The starting design is a minibinder, a small protein of 84 residues built from helices. Its target is an SH3 domain-containing protein from Moraxella cuniculi, and the sequence shown may be only one domain of it. Every structure and every change in binding described here is computed from models, and none has been tested at the bench.

Target sequence: MKIIKPLILGSVLTLSSGIASQVNAGTGGWCTVVNARTPLNIRIAPGAENPIIGTLKNGSPVTQDYITYYDSKGRTWKYISQPSSSIEGYVRAKYLKCKD
Starting design: SEARRRLEAFLEEGDRLLARAGSFPSPRALFEEVKRLLGEAEPAMSPRDRLHAAGTVRYLENNPEFAYDMFDPFLRYLRRRLAQ

In silico complex, binder last:
């Protein structure tokens, strides 16, 4: 039920030519933090101006919601969660390597 | 407590809003309703939760197409907070 979002009004699903069944079309929600020379900041919303609410060590496993958020400077962000904890929030997408 | 009851009511209203999200004429219209609900619940929130709500609203002001996708996780976050 929740995997079927309103295609017409609910989100920017039309970027992929209206392919509505993409909710599970991508492989895995799993990603790994990569190239984080210092712990990766987790923020309350997309954008470096937003408060940091936690960090992730390089190599940490996380899950994503398959949505890419853009901040005001055109940088990409992902909403992630860590299954083994209550940690979740927004991180720069460039620091994630996802299974597609 | 009264604050907790207000927030529990907000969570139920939020779920109902998202369930009918497809009936809104535009993403902007959905966002405006999300913003209204958050504003009504704000006095019952902790300062930390208010910061989270404010960040969500700030982003959605310029990116309303994500109103559903960002409000849903906020509701989960707040539920987790209330369960403690």

The binder sits mainly through helices 3 and 4 and the loop between them. On helix 3, the binder's Tyr59 lies against the target's Pro46, Tyr69 and Tyr70 and hydrogen-bonds to the backbone of Tyr70, while Arg58 hydrogen-bonds to Asn50. In the loop, the binder's Phe66 rests on the target's Ile67 and Tyr69. On helix 4, Asp69 meets Ile67, Met70 nestles against Tyr69 and Tyr90, Pro73 covers Tyr79, and Arg80 forms a salt bridge with Glu88. The site is thus rich in aromatic rings, with an acidic residue at one edge. Each round tries one or more swaps on the best design so far, called the reference. The starting design is the first reference.

Round 1 tries A21W. The binder's Ala21, on helix 1, has no lasting contact with the target. The A21W variant is predicted to bind the target worse, so the reference stays. Trp21 does find the target's Lys5, and His52 of the binder now reaches Ile44, but the whole binder shifts in the model. A likely reason is that so large a side chain disturbs the seating more than its new contact repays.

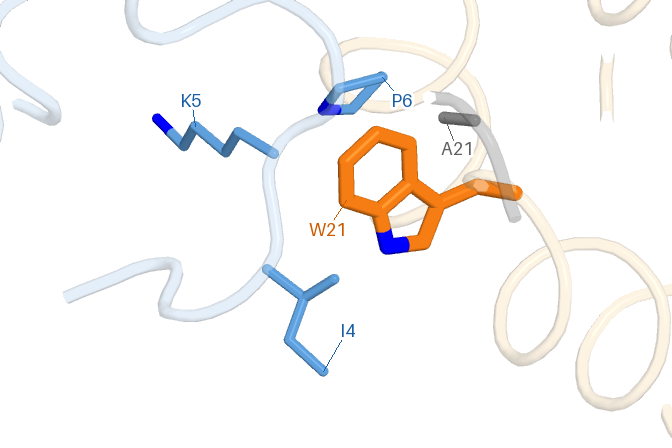
Close-up of A21W with the target's Ile4, Lys5 and Pro6; the old side chain is gray, the new one orange and the target's residues blue. The close-ups each come from a single predicted structure, whose polar contacts are dashed; the text counts only contacts that most of the models share.

Round 2 tries E65D. The binder's Glu65 sits in the loop before helix 4 and makes no steady contact with the target. Change: E65D. Predicted effect on the binder's hold on the target: looser. The reference stays. Asp65 makes no steady contact either, and it keeps the negative charge on a shorter side chain. The pose moves, but the contacts do not explain the result.

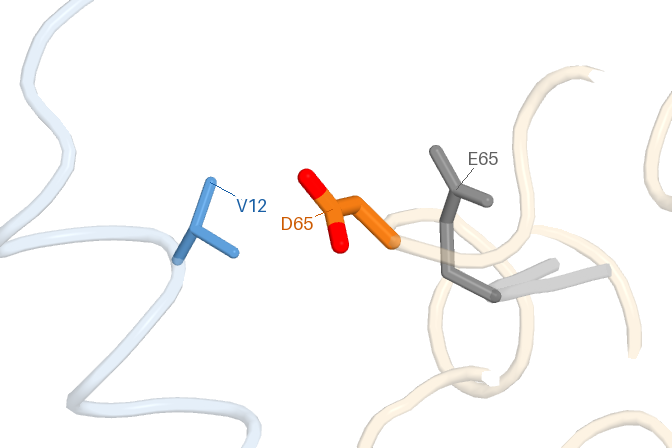
Close-up of E65D, with the target's Val12.

Round 3 tries G55A. Gly55 is on helix 3 of the binder, where it only grazes the target's Ile44 and Ala45. Predicted change in binding for G55A: a large increase. The variant becomes the new reference. Ala55 now rests firmly on Ile44, and His52 joins it there. After a shift in pose, the binder's Arg76 also forms a salt bridge with the target's Glu88, and Arg80 lies against that same residue while keeping its own salt bridge. Probably the added methyl group helps by giving Ile44 a nonpolar surface to meet.

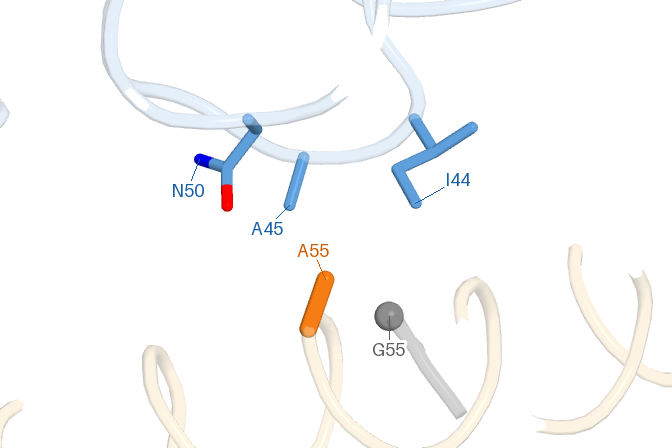
Close-up of G55A, with the target's Ile44, Ala45 and Asn50.

Round 4 returns to helix 1 with A21V. Ala21 still has no steady partner on the target. Once A21V is introduced, the binder becomes, by prediction, a weaker binder, and the reference stays. Val21 gains no steady contact, and the pose shifts. As with tryptophan, the side chain is bigger than alanine's, so added bulk may be poorly tolerated here.

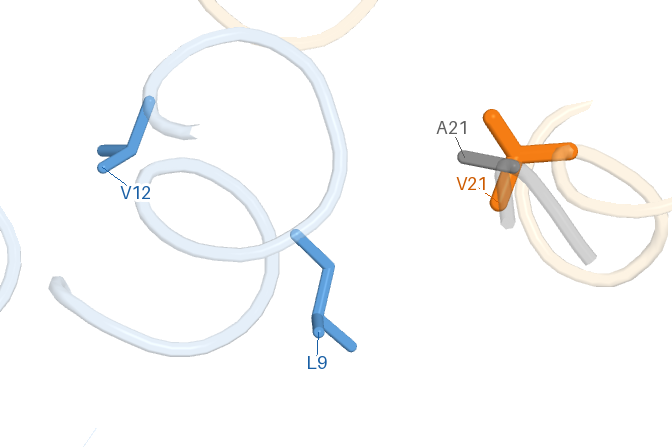
Close-up of A21V, with the target's Leu9 and Val12.

Round 5 tries R76M. In the reference, the binder's Arg76, on helix 4, holds the target's Glu88 through a salt bridge. In silico, R76M should lower affinity for the target, so the reference stays. Met76 has only a glancing contact with Lys2. As the pose shifts, Met70 picks up Pro46, but Ala55 loses Ile44 and Arg80 no longer lies against Glu88. The likely cause is the lost charge, since methionine cannot form a salt bridge.

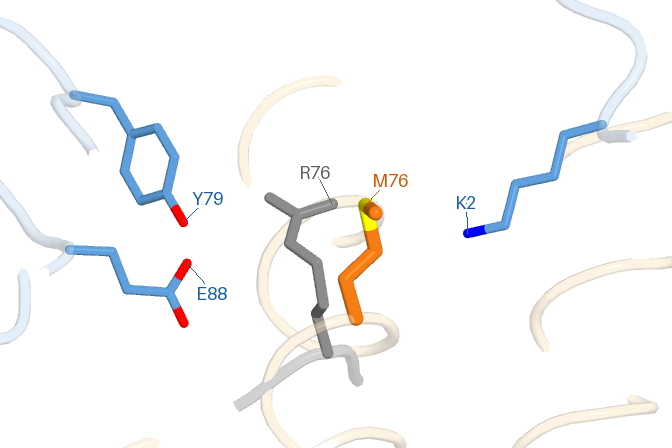
Close-up of R76M, with the target's Lys2, Tyr79 and Glu88.

Round 6 combines R58Y + P73F + R80L. In the reference, the binder's Arg58 just reaches the target's Asn50, Pro73 covers Tyr79, and Arg80 both lies against Glu88 and forms a salt bridge with it. The R58Y + P73F + R80L variant is predicted to bind the target far worse, and the reference stays. The model offers no trustworthy placement, so no new contacts can be read. Losing the charge at position 80 may contribute, but the three swaps cannot be told apart.

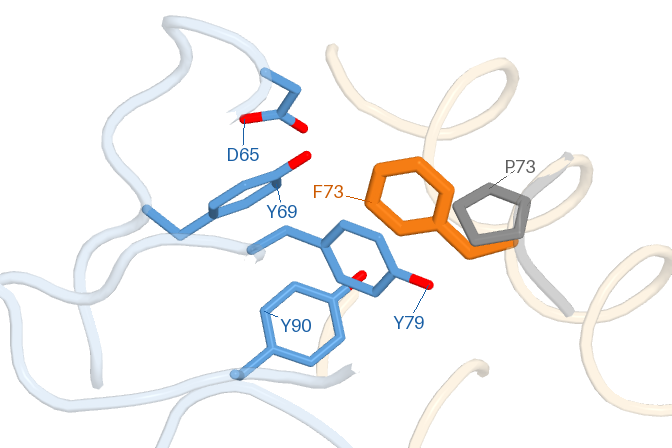
Close-up of P73F laid onto the earlier design's pose, with the target's Asp65, Tyr69, Tyr79 and Tyr90.

Round 7 combines H52D + M70Y + R76N. The binder's His52 touches the target's Ile44, Met70 sits against Tyr69 and Tyr90, and Arg76 pairs with Glu88. Change: H52D + M70Y + R76N. Predicted effect on the binder's hold on the target: much looser. The reference stays. The modeled pose is too uncertain to show what the new residues do. Asn76 carries no charge to pair with Glu88, which may be part of the problem, though no single swap can be blamed.

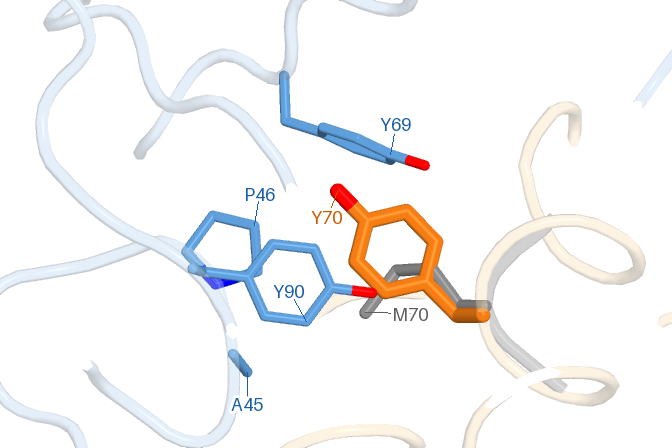
Close-up of M70Y laid onto the earlier design's pose, with the target's Ala45, Pro46, Tyr69 and Tyr90.

Round 8 combines G22D + Y59L + R76K. Gly22, on helix 1, has no steady contact with the target. The binder's Tyr59 covers Pro46, Tyr69 and Tyr70 and hydrogen-bonds to the backbone of Tyr70, and Arg76 holds Glu88. Predicted change in binding for G22D + Y59L + R76K: a large decrease. The reference stays, and again no reliable pose emerges. Lysine keeps the positive charge at 76, so the loss of tyrosine's ring and hydroxyl at 59 is a plausible cause, though not an isolated one.

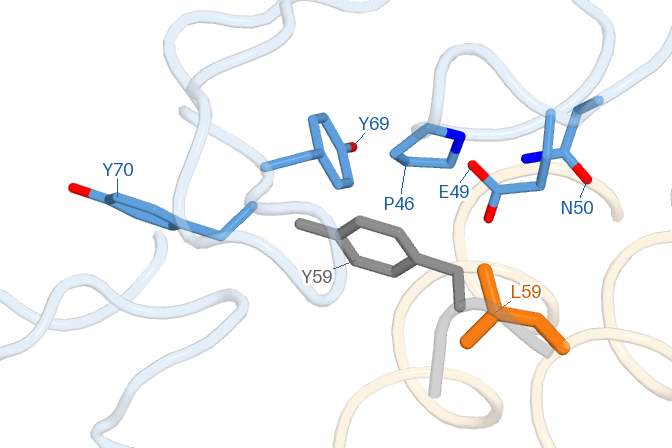
Close-up of Y59L, with the target's Pro46, Glu49, Asn50, Tyr69 and Tyr70.

Round 9 tries R58Q. The binder's Arg58, on helix 3, has only a slight contact with the target's Asn50 in the reference. Once R58Q is introduced, the binder becomes, by prediction, a weaker binder, and the reference stays. Gln58 makes no steady contact, and the pose shifts. Glutamine is shorter and uncharged, which may cost that light touch, but so small a loss explains the result only partly.

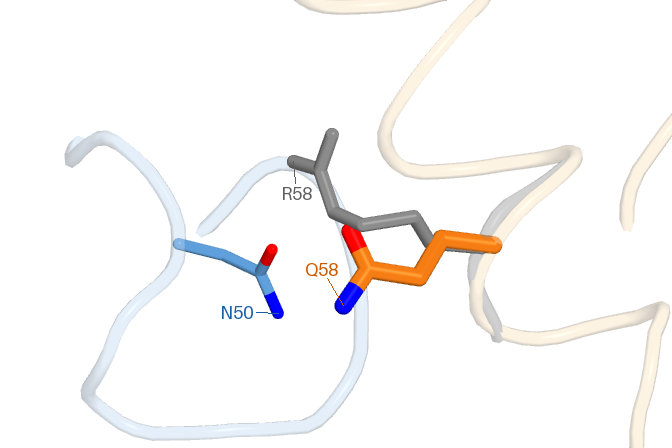
Close-up of R58Q, with the target's Asn50.

Round 10 combines A55V + Y59L + R76L. All three residues face the target: Ala55 rests on Ile44, Tyr59 covers Pro46 and the two tyrosines at 69 and 70, and Arg76 pairs with Glu88. In silico, A55V + Y59L + R76L should lower affinity for the target by a wide margin. The reference stays. With no dependable pose, the new contacts are unknown. Leucine at 76 cannot keep the salt bridge, a likely contributor, while the effect of valine at 55 remains unresolved.

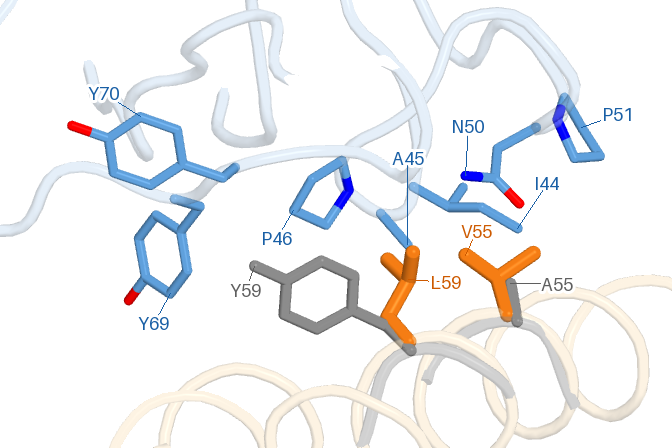
Close-up of Y59L and A55V laid onto the earlier design's pose, with the target's Ile44, Ala45, Pro46, Asn50, Pro51, Tyr69 and Tyr70.

Round 11 combines H52Y + Y68F + R80F. The binder's His52 touches the target's Ile44, Tyr68 on helix 4 has no steady contact, and Arg80 engages Glu88 by both contact and salt bridge. The H52Y + Y68F + R80F variant is predicted to bind the target worse, so the reference stays. Tyr52 still meets Ile44 and Phe68 remains without a partner, while Phe80 lies against Ser86 in a shifted pose. The missing salt bridge from position 80 is the clearest loss, though the swaps were not separated.

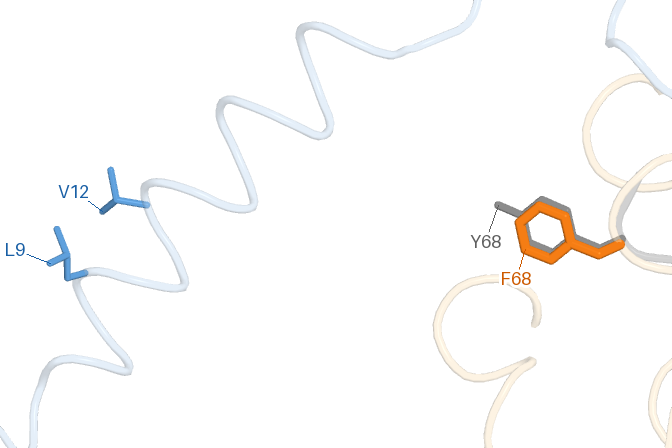
Close-up of Y68F, with the target's Leu9 and Val12.

Round 12 tries Y59N alone. The binder's Tyr59 lies against the target's Pro46, Tyr69 and Tyr70 and hydrogen-bonds to the backbone of Tyr70. Change: Y59N. Predicted effect on the binder's hold on the target: much looser. The reference stays, and the model can no longer place the binder with confidence. Asparagine is polar and can still hydrogen-bond, so the missing aromatic ring is the likelier reason.

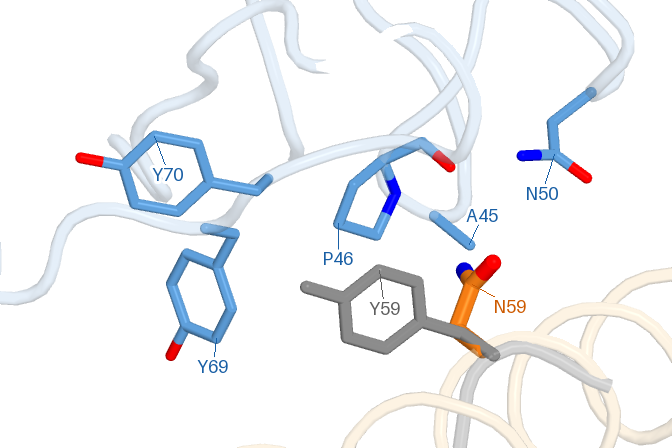
Close-up of Y59N laid onto the earlier design's pose, with the target's Ala45, Pro46, Asn50, Tyr69 and Tyr70.

Round 13 tries P73W alone. The binder's Pro73, on helix 4, covers the target's Tyr79. Predicted change in binding for P73W: a large decrease. The reference stays, and no credible pose is found for Trp73. Tryptophan is far larger than proline, so it may not fit in the space that proline fills.

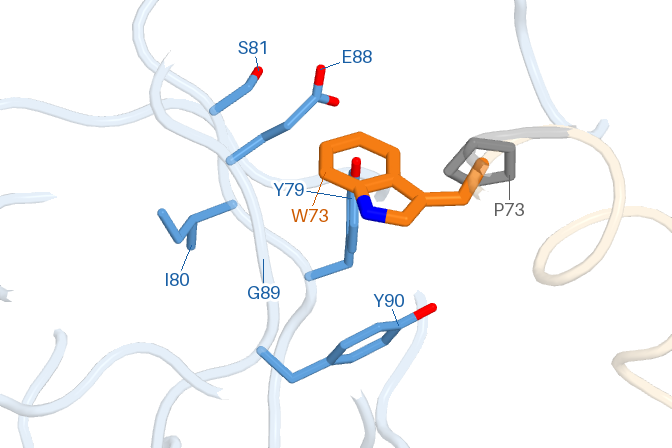
Close-up of P73W laid onto the earlier design's pose, with the target's Tyr79, Ile80, Ser81, Glu88, Gly89 and Tyr90.

Round 14 combines Y59L + D72A + R76T. Tyr59 and Arg76 hold the target as before, through the Pro46 and tyrosine surface and through Glu88, while the binder's Asp72 has no steady contact. Once Y59L + D72A + R76T is introduced, the binder becomes, by prediction, a much weaker binder. The reference stays, and the pose is again unreliable. Leucine cannot replace tyrosine's side-chain hydrogen bond and threonine cannot replace arginine's charge, so either loss could matter.

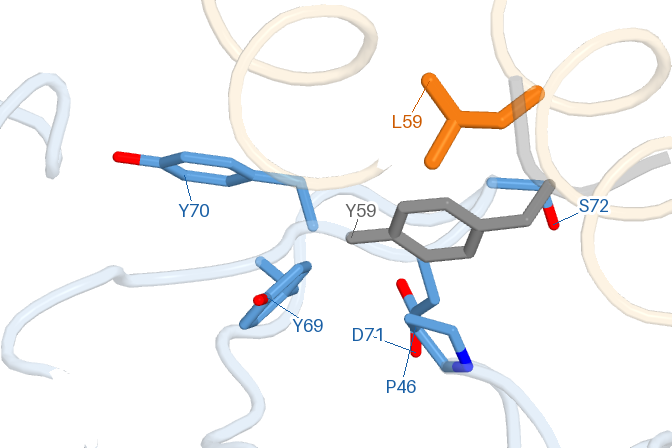
Close-up of Y59L, with the target's Pro46, Tyr69, Tyr70, Asp71 and Ser72.

Round 15 tries L51E. The binder's Leu51, near the start of helix 3, makes only slight contact with the target's Ile44. In silico, L51E should not noticeably alter affinity for the target, and the reference stays. Glu51 rests against the target's Pro51 after a shift in pose. One modest contact seems to replace another, which may be why little changes.

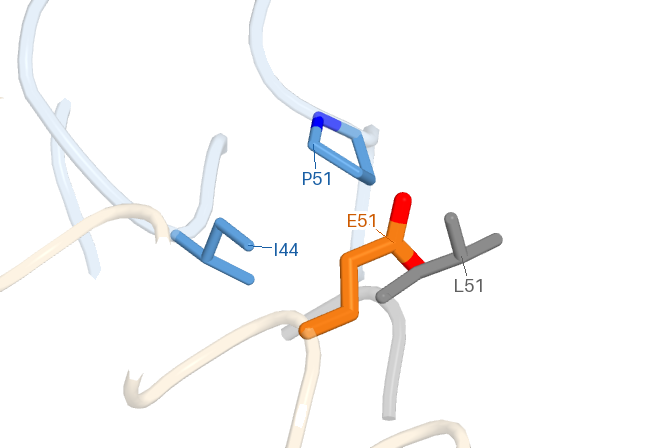
Close-up of L51E, with the target's Ile44 and Pro51.

Round 16 combines S23A + D72W + R76W. Neither Ser23 nor Asp72 of the binder has a steady contact with the target, while Arg76 pairs with Glu88. The S23A + D72W + R76W variant is predicted to bind the target far worse. The reference stays, and the new side chains cannot be placed reliably. Tryptophan at 76 has no charge for Glu88, a probable factor, but the other swaps may add to the damage.

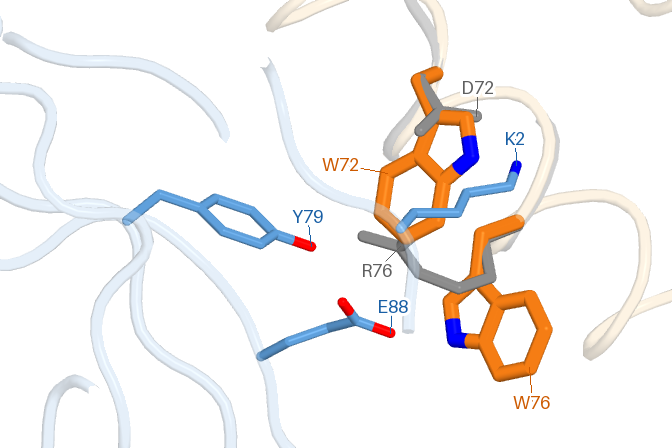
Close-up of R76W and D72W laid onto the earlier design's pose, with the target's Lys2, Tyr79 and Glu88.

Round 17 combines G22R + H52R + D72E. Gly22 and Asp72 of the binder have no steady contact with the target, and His52 rests on Ile44. Change: G22R + H52R + D72E. Predicted effect on the binder's hold on the target: tighter. The variant becomes the new reference. Arg52 keeps Ile44 and adds a hydrogen bond to the backbone of Glu88. Arg22 just reaches Lys2, and Glu72 touches nothing steadily. The pose shifts, and Arg80 no longer lies against Glu88. The new hydrogen bond is a plausible source of the gain, but this round alone cannot assign it.

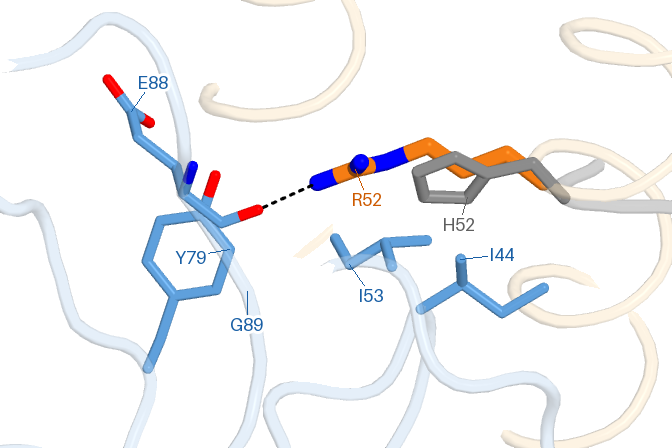
Close-up of H52R, with the target's Ile44, Ile53, Tyr79, Glu88 and Gly89.

Round 18 combines R22D + R52H + F66Y. In the new reference, the binder's Arg22 grazes Lys2, Arg52 holds Ile44 and the backbone of Glu88, and Phe66 lies on Ile67 and Tyr69. Predicted change in binding for R22D + R52H + F66Y: a decrease. The reference stays. Asp22 now meets Ile4, and Tyr66 keeps Phe66's contacts while adding a hydrogen bond to the backbone of Thr68. His52 keeps Ile44 but loses the hydrogen bond to Glu88, which may outweigh those gains in the shifted pose.

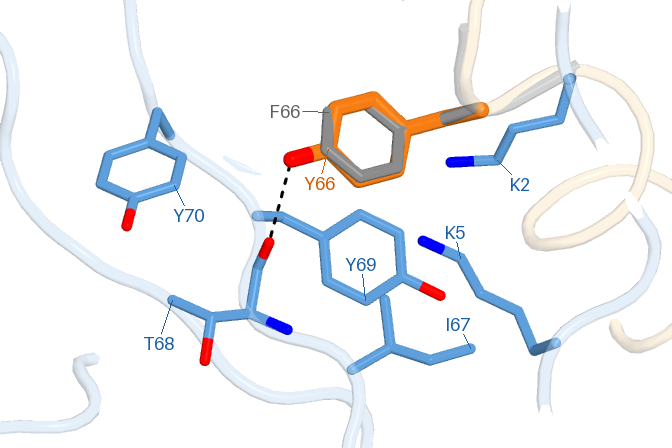
Close-up of F66Y, with the target's Lys2, Lys5, Ile67, Thr68, Tyr69 and Tyr70.

Round 19 tries R52H alone. The binder's Arg52 rests on the target's Ile44 and hydrogen-bonds to the backbone of Glu88. Once R52H is introduced, the binder becomes, by prediction, a weaker binder, and the reference stays. His52 still touches Ile44, but the hydrogen bond is gone and the pose shifts. With only this residue changed, arginine's longer reach is the likely advantage.

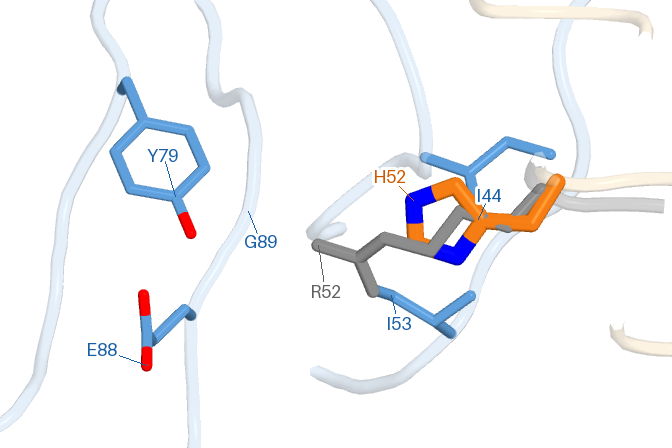
Close-up of R52H, with the target's Ile44, Ile53, Tyr79, Glu88 and Gly89.

The overall best is the reference set in round 17. It carries G55A + G22R + H52R + D72E relative to the starting design, and its predicted binding is far better than the start's.

Final design: SEARRRLEAFLEEGDRLLARARSFPSPRALFEEVKRLLGEAEPAMSPRDRLRAAATVRYLENNPEFAYDMFEPFLRYLRRRLAQ

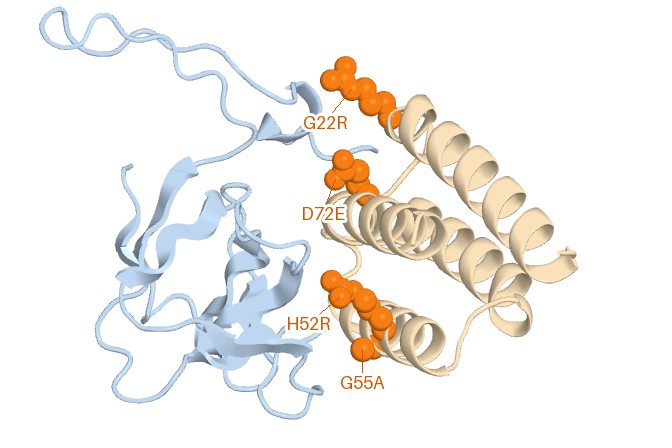
The whole final complex, with the target in pale blue, the binder in pale orange and the side chains that differ from the start as orange spheres.

For this target, the predictions favor a binder that covers the aromatic surface and also holds Glu88. At position 59 they favor tyrosine: asparagine alone is predicted to be far worse, and leucine appears only in combinations that fail badly. At 73 they favor compact proline over tryptophan, with phenylalanine tested only in company. Phe66 and Met70 supply nonpolar contact with the target's Tyr69. Their replacements were never tried alone, so the extra hydrogen bond from tyrosine at 66 remains an open question.

Around Glu88, the predictions favor arginine at 76, where methionine alone is worse. Arginine at 80 also fits, though its replacements came only in groups. Arginine at 52 is favored over histidine, because it reaches the backbone of Glu88 while keeping Ile44. At 55, small alanine is strongly favored over glycine, and valine is unresolved. Asp69, never varied, touches Ile67 and in the final model forms a salt bridge with the target's Lys5.

The predictions advise against adding bulk at 21, removing the charge at 76 or giving up the ring at 59. They also advise care away from the contacts, since E65D is predicted to weaken binding without touching the target. What G22R and D72E contribute on their own remains unknown.